User: I have a nanobody designed against ClpS, the bacterial adaptor for the ATP-dependent Clp protease. How does it sit on its target?

Target: MMNGNHAMTKEKTHQDSKEEDVGLLDDIYTLLLINDDFNTFEFVIETLMELCHHTYEQAFQCAFITHNYGKCDVMHGAYSELEPIANTMLNRGLTVKIVL

Starting nanobody: EVQLVESGGGLVQPGRSLTLSCAASGSTISTLLMGWYRQAPGKQRELVAAIRRGHANYADSVKGRFTISRDNAKNSIYLQMNSLRPEDTALYYCARIVGLPLGSNYWGQGTQVTVSS

Computed backbone of the complex, before any changes:
Amino acid sequence: MMNGNHAMTKEKTHQDSKEEDVGLLDDIYTLLLINDDFNTFEFVIETLMELCHHTYEQAFQCAFITHNYGKCDVMHGAYSELEPIANTMLNRGLTVKIVL
Amino acid sequence: EVQLVESGGGLVQPGRSLTLSCAASGSTISTLLMGWYRQAPGKQRELVAAIRRGHANYADSVKGRFTISRDNAKNSIYLQMNSLRPEDTALYYCARIVGLPLGSNYWGQGTQVTVSS
């Protein structure tokens, strides 16, 4: 089983939407990738491999799920670990959220 | 610009098999992200299988029953559909998958699969 920072299961989104419960600083948060109208599959896959350290299979699966179901958990971790990654993804034009 | 032509659809009984084919021209597809979508009446177009190089992904509803493959020599992809169910009835499209929105894809004309008892 992979730990929460590399989970292949469900992940959730970053703070600007304020839709999640505010947790304690020690809580395990989820970084969510959200479907958008602009980015290519390949760009999404490459970005997940670079920033979330996915294998190609993991990144492909997340892009597939995001495309078909609207969102995919891409990473778990402490808020402080996820926030810089989420900000980089947002700056590159992806839509992401961090949620508890 | 890639052109895609699907074939192999038809009317079959539940539990039977079909193989769909998609021949590509105008561009080599060996390194491209390719897939099969389906659209049932009144529903949105759904990605059911995708392949890039040696890696494939499947929608949960078809895992274990459908297999996507690519033949680089024929510049073609295939969808082997086993244990067909009435719920698989749809117009099946071959696609060169580009972006997250469906409108960014290059599409074939579609081939109808009807599974009826």

Expert: It has no reliably predicted placement. All structures and binding outcomes here are computed, not measured. Residues are numbered sequentially along each chain, rather than by an antibody scheme.

User: True or false: changing the binder with A56T and S104R affects binding very little.

Expert: False; predicted binding improves, and the binder takes a definite position. In CDR3, R104 hydrogen-bonds to the backbone of target F38, while T56 in CDR2 grazes target F60. Arginine's reach may help anchor the loop, though neither change is tested alone. This becomes the current lead.

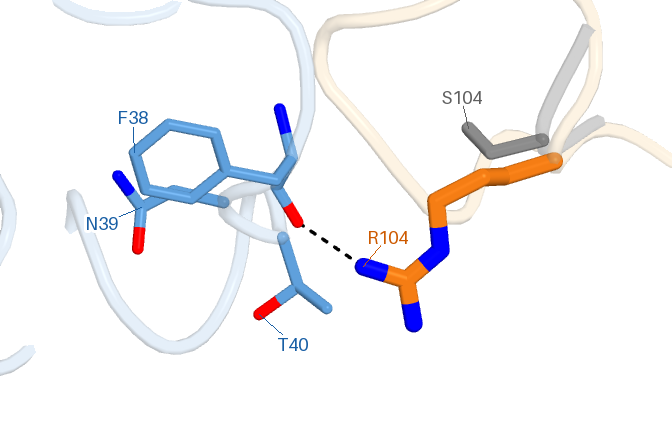
S104R near target F38, N39 and T40, with the old side chain gray, the new one orange and target residues blue. Here and below, any dashes link polar atoms that lie close in one sampled model; the text goes by what most predictions agree on, which may be fewer bonds.

User: Do Y58V and V98I make the current lead less effective at binding?

Expert: Yes, it is predicted to be less effective, so neither is kept. Binder Y58 in CDR2 brushes target F64, and V98 in CDR3 shares a backbone hydrogen bond with target F41. The variant cannot be placed reliably, which those contacts alone don't explain.

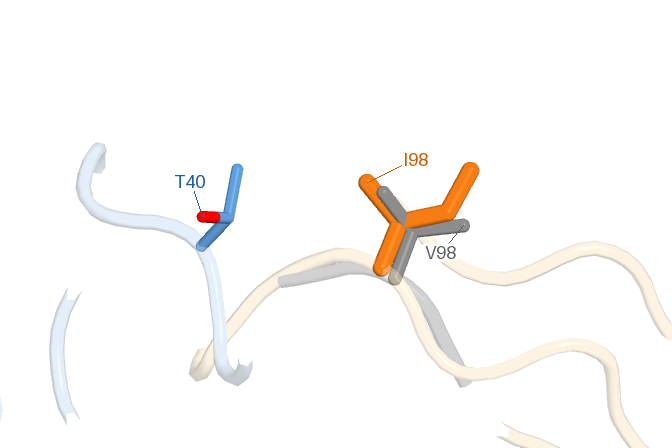
V98I beside target T40.

User: Do T56V and I97W help or hurt?

Expert: They hurt predicted binding badly, leaving no dependable pose. Binder T56 only skims target F60, but I97 in CDR3 rests against target F41. Tryptophan may be too bulky there, although the loss of threonine's hydroxyl could also matter.

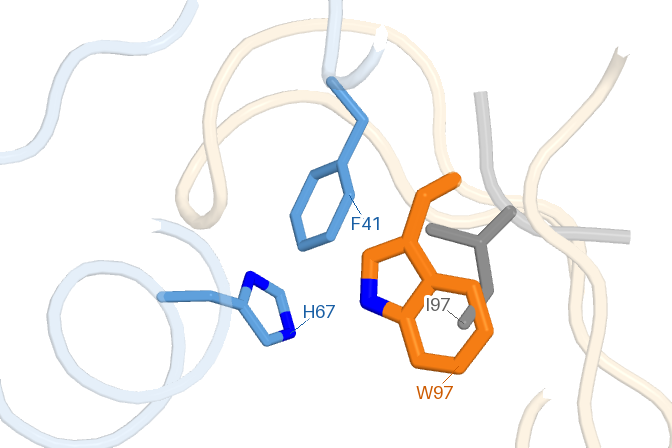
I97W with target F41 and H67.

User: Is binding lower or higher after V98G?

Expert: Lower, in the prediction, and the placement becomes uncertain. Glycine could still make valine's backbone bond to target F41, so the likelier cost is a floppier loop that holds the bond less steadily.

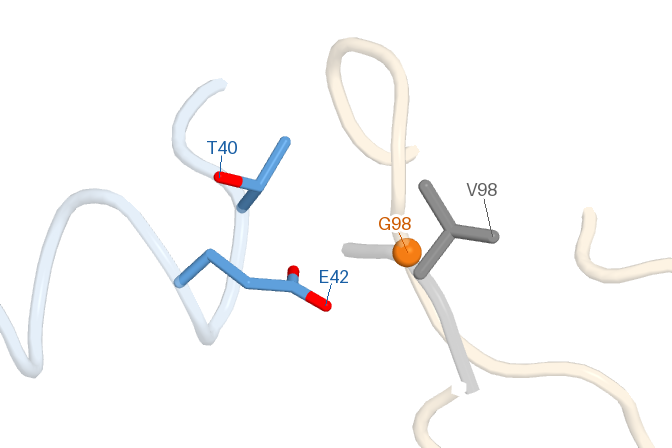
V98G near target T40 and E42.

User: Does R52F reduce affinity?

Expert: Yes, computed affinity seems to decrease, and no clear pose remains. Binder R52 in CDR2 lightly contacts target E42 and Y56. Phenylalanine offers neither positive charge nor hydrogen-bond donors, probably a poor match for those neighbours.

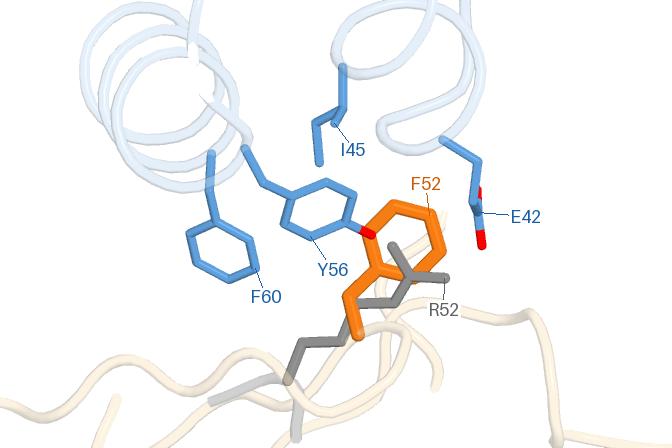
R52F among target E42, I45, Y56 and F60.

User: True or false: T56H with V98Y changes binding very little.

Expert: False; predicted binding deteriorates sharply. The light touch on target F60 and the backbone bond to target F41 give way to an unresolved arrangement. Two rings replace compact, branched side chains and may distort the loops.

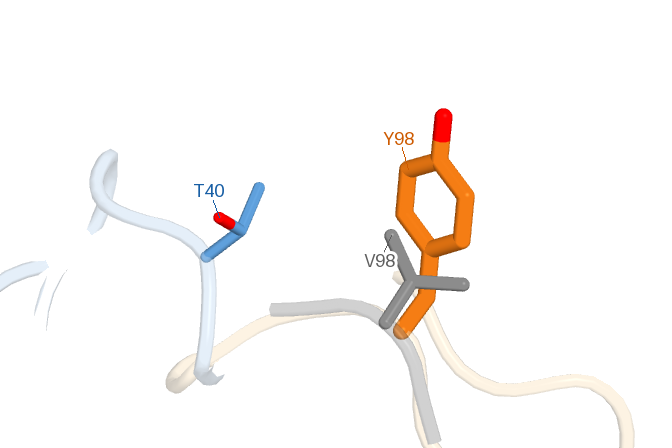
V98Y next to target T40.

User: Do N57S and V98A render the binder less effective?

Expert: Yes, far less effective as modelled, with no settled position. Binder N57 in CDR2 lies against target Q61 and F64, which serine may struggle to reach. Alanine may also brace the backbone bond to target F41 less well than valine.

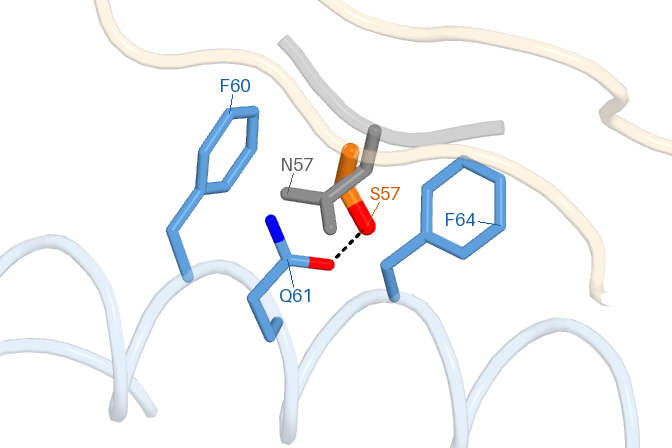
N57S with target F60, Q61 and F64.

User: Does H55I with V98T help or hurt?

Expert: It hurts predicted binding, and the pose becomes doubtful. Binder H55 in CDR2 nestles against target Y56, E57 and F60, hydrogen-bonding to E57 as isoleucine's side chain cannot. Threonine keeps valine's shape but adds polarity by the backbone bond to target F41. Either could contribute.

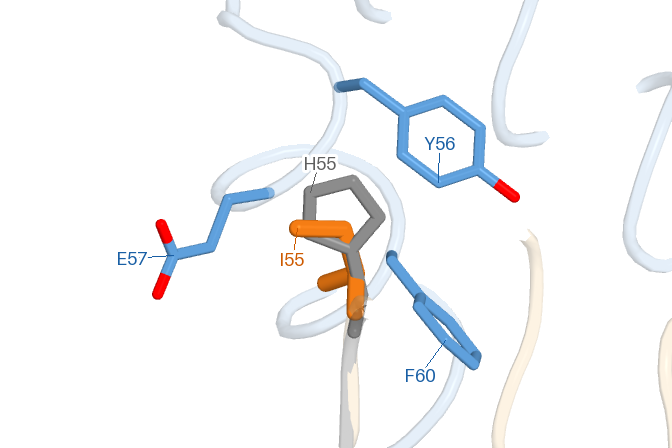
H55I beside target Y56, E57 and F60.

User: Is binding lower or higher after G99P and L100M?

Expert: Much lower, by prediction, with no trustworthy placement. In CDR3, G99 skirts target N39, T40, F41 and H67. Binder L100 meets target N39 and F41, and its backbone hydrogen-bonds to target N39 and H67. Proline may bend this stretch out of register, while methionine trades leucine's branching for flexibility.

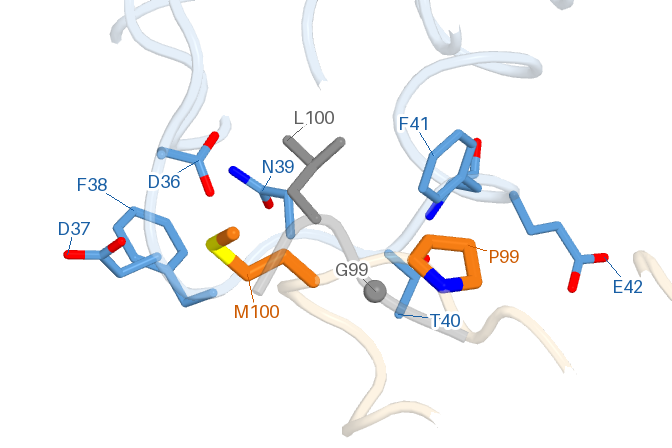
G99P and L100M laid onto the earlier design's pose, near target residues D36 through E42.

User: Do A50L and R52I reduce affinity?

Expert: Yes, expected affinity falls steeply, and the binder's position is unclear. Its small A50 in CDR2 sits against target F60 and F64, where leucine may not fit. Isoleucine also removes the positive charge near target E42, as R52F does.

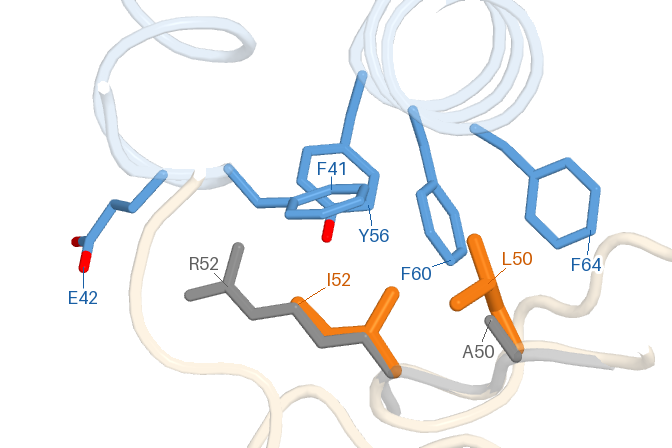
A50L and R52I overlaid on the earlier design's pose, with target F41, E42, Y56, F60 and F64.

User: True or false: L33W and Y58F leave binding much the same.

Expert: False; modelled binding deteriorates greatly, and no firm pose emerges. Binder L33 in CDR1 fits against target F41 and F60, rings that tryptophan could crowd. Y58F only removes a hydroxyl near target F64, but its share is unknown.

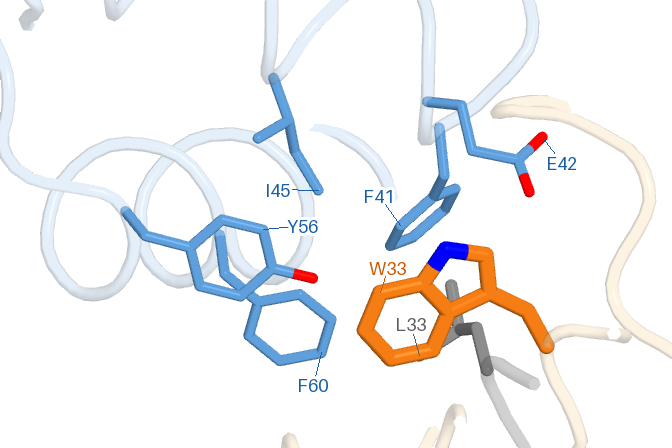
L33W among target F41, E42, I45, Y56 and F60.

User: Do L100V and L102I make the binder less effective?

Expert: Yes, less effective in the prediction, with its placement in doubt. Valine shortens binder L100, perhaps loosening its fit against target N39 and F41. Binder L102 in CDR3 has only a glancing contact with target H67, which says little about isoleucine's effect.

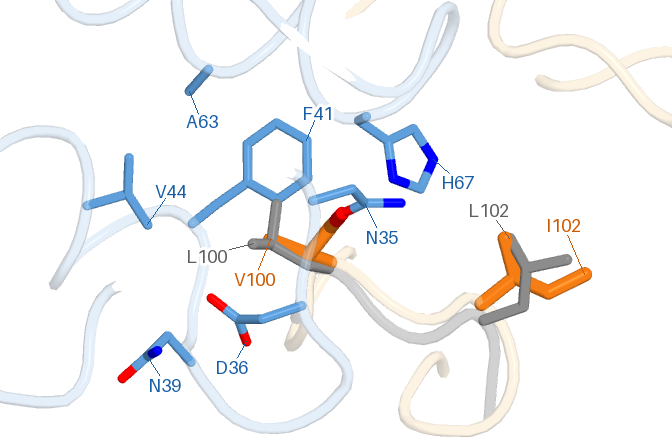
L100V and L102I near target N35, N39, F41, V44, A63 and H67.

User: Do N57L and Y58W help or hurt?

Expert: They hurt computed binding severely, so the current lead still carries just A56T and S104R. Leucine removes a polar amide beside target Q61 and F64, and tryptophan enlarges a residue at the edge of F64. Mismatched polarity or crowding is plausible, but there is no reliable pose to check.

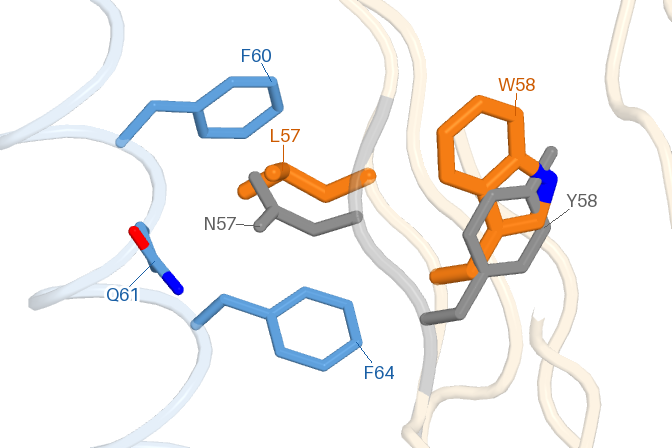
N57L and Y58W with target F60, Q61 and F64.

User: Is binding lower or higher after P101S?

Expert: Predicted binding is much higher. Binder P101 in CDR3 rests against target D37; serine keeps that contact and adds a hydrogen bond. Unlike proline, it has a hydroxyl and a backbone NH to offer an acidic loop. It may also let CDR3 resettle, since binder L100 trades packing against target F41 for A63. P101S joins the current lead.

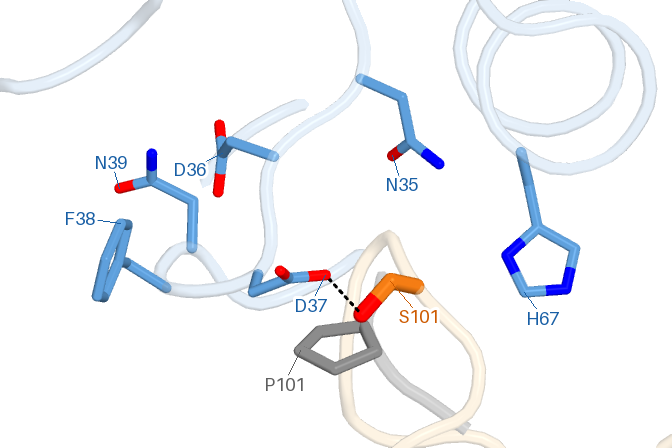
P101S beside target N35, D36, D37, F38, N39 and H67.

User: Do Y58F and L100Y reduce affinity?

Expert: Yes, predicted affinity drops sharply. Binder position 58 still just brushes target F64. Y100 retains leucine's contacts with target N35, V44, A63 and T66, adds D36, F41 and H67, and hydrogen-bonds to the backbone of A63. However, binder S101 loses its bond to target D37. The larger ring may strain the loop despite touching more.

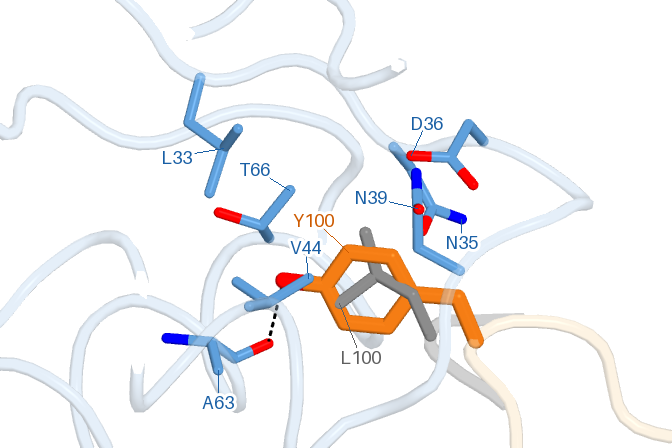
L100Y among target L33, N35, D36, N39, V44, A63 and T66.

User: True or false: A59T with R104S changes binding very little.

Expert: False; computed binding deteriorates. Binder A59 in CDR2 grazes target F64, N68 and Y69, whereas threonine presses against F64 and hydrogen-bonds to Y69. But S104 gives up arginine's bond to target F38, and binder L100 loses its packing with target A63. Those losses seem to outweigh the gains.

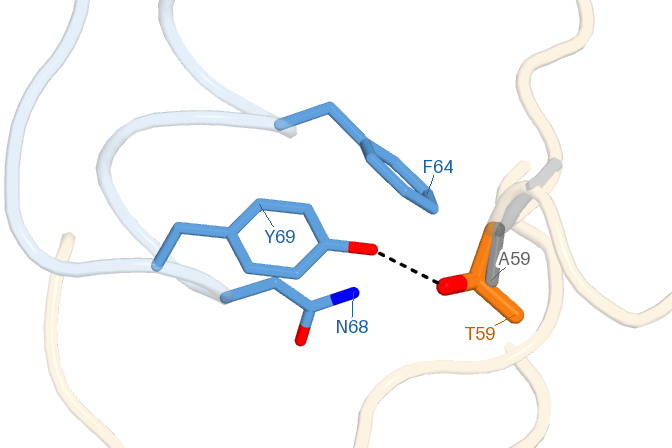
A59T near target F64, N68 and Y69.

User: Do A50I and A59V render the binder less effective?

Expert: Yes, far less effective as predicted. I50 adds target F41 to alanine's contacts with F60 and F64, while V59 only skims target F64 and N68. Elsewhere, framework Y37 loses its packing with target H67, framework L47 its backbone bond to target N68, and binder N57 its contact with target Q61. The extra bulk may wedge the surfaces apart.

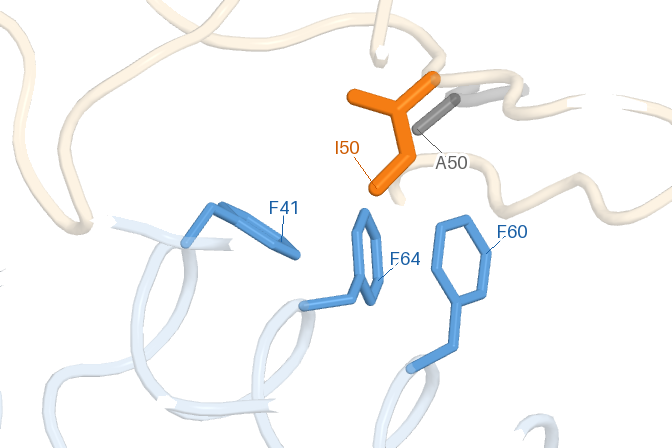
A50I with target F41, F60 and F64.

User: Do V98I and L102E help or hurt?

Expert: They help predicted binding, and both enter the current lead. I98 keeps the backbone bond to target F41, while E102 touches target H67 more lightly than leucine does, so the contacts don't explain the gain. V98I also appears in the unfavourable trial with Y58V, and its own effect remains unknown.

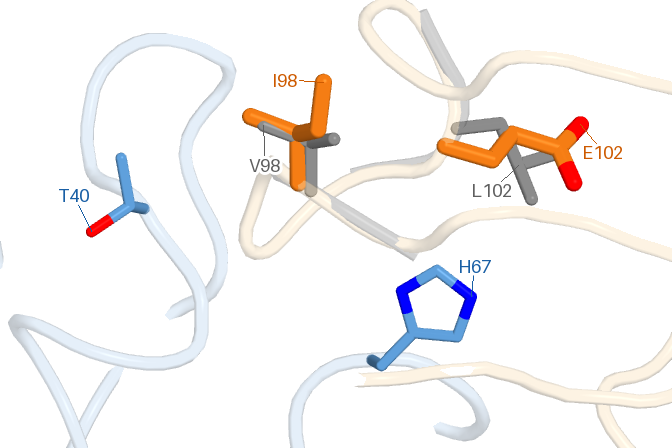
V98I and L102E near target T40 and H67.

User: Is binding lower or higher after N57Q and L100Y?

Expert: Lower, as modelled, so neither is kept. Q57 covers target F60, Q61 and F64 just as asparagine does. Y100 keeps leucine's contacts, adding packing with target D36 and a hydrogen bond to target T66. The contacts show no obvious penalty, but both trials with L100Y fare worse, suggesting that leucine's size fits better.

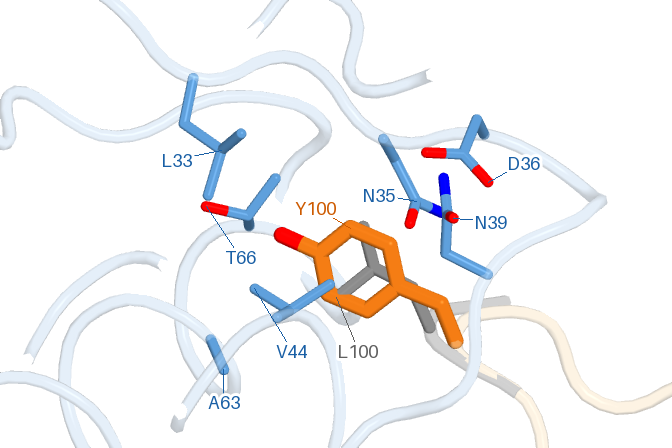
L100Y with target L33, N35, D36, N39, V44, A63 and T66.

User: Which design comes out best overall?

Expert: The one carrying A56T, V98I, P101S, L102E and S104R. It has a confidently modelled interface and is predicted to bind far better than the start.

Its sequence: EVQLVESGGGLVQPGRSLTLSCAASGSTISTLLMGWYRQAPGKQRELVAAIRRGHTNYADSVKGRFTISRDNAKNSIYLQMNSLRPEDTALYYCARIIGLSEGRNYWGQGTQVTVSS

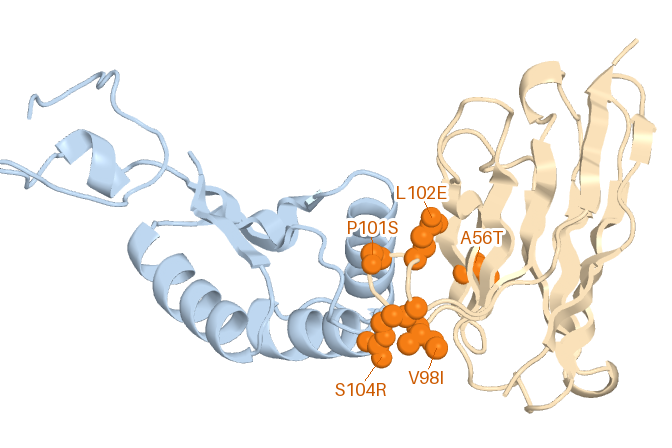
The whole final complex, with the target pale blue, the binder pale orange and side chains that differ from the start as orange spheres.

User: What does this target want from a binder?

Expert: The predictions favour modestly sized hydrophobic side chains against the target's helical F41, F60 and F64, supplied by binder L33, L47, A50 and I97. Polar partners surround that patch. Binder R52 forms a salt bridge with target E42 and a hydrogen bond to Y56, binder H55 bonds to target E57, binder Y37 bonds to target H67, and binder N57 lies against target Q61.

In CDR3, they favour backbone pairing of I98 with target F41 and L100 with target N39, with the leucine tucked against target N35, V44, A63 and T66. Hydrogen-bond donors suit the target loop: binder R104 reaches the backbone of target F38, and the small S101, the clearest single gain, engages target D36 and D37.

They disfavour glycine at binder position 98 and replacing the arginine at 52. Paired changes also argue, less directly, against extra bulk at 33, 50, 97 and 100, proline at 99, and shortening L100. Added contacts are not enough on their own, especially when existing hydrogen bonds are lost.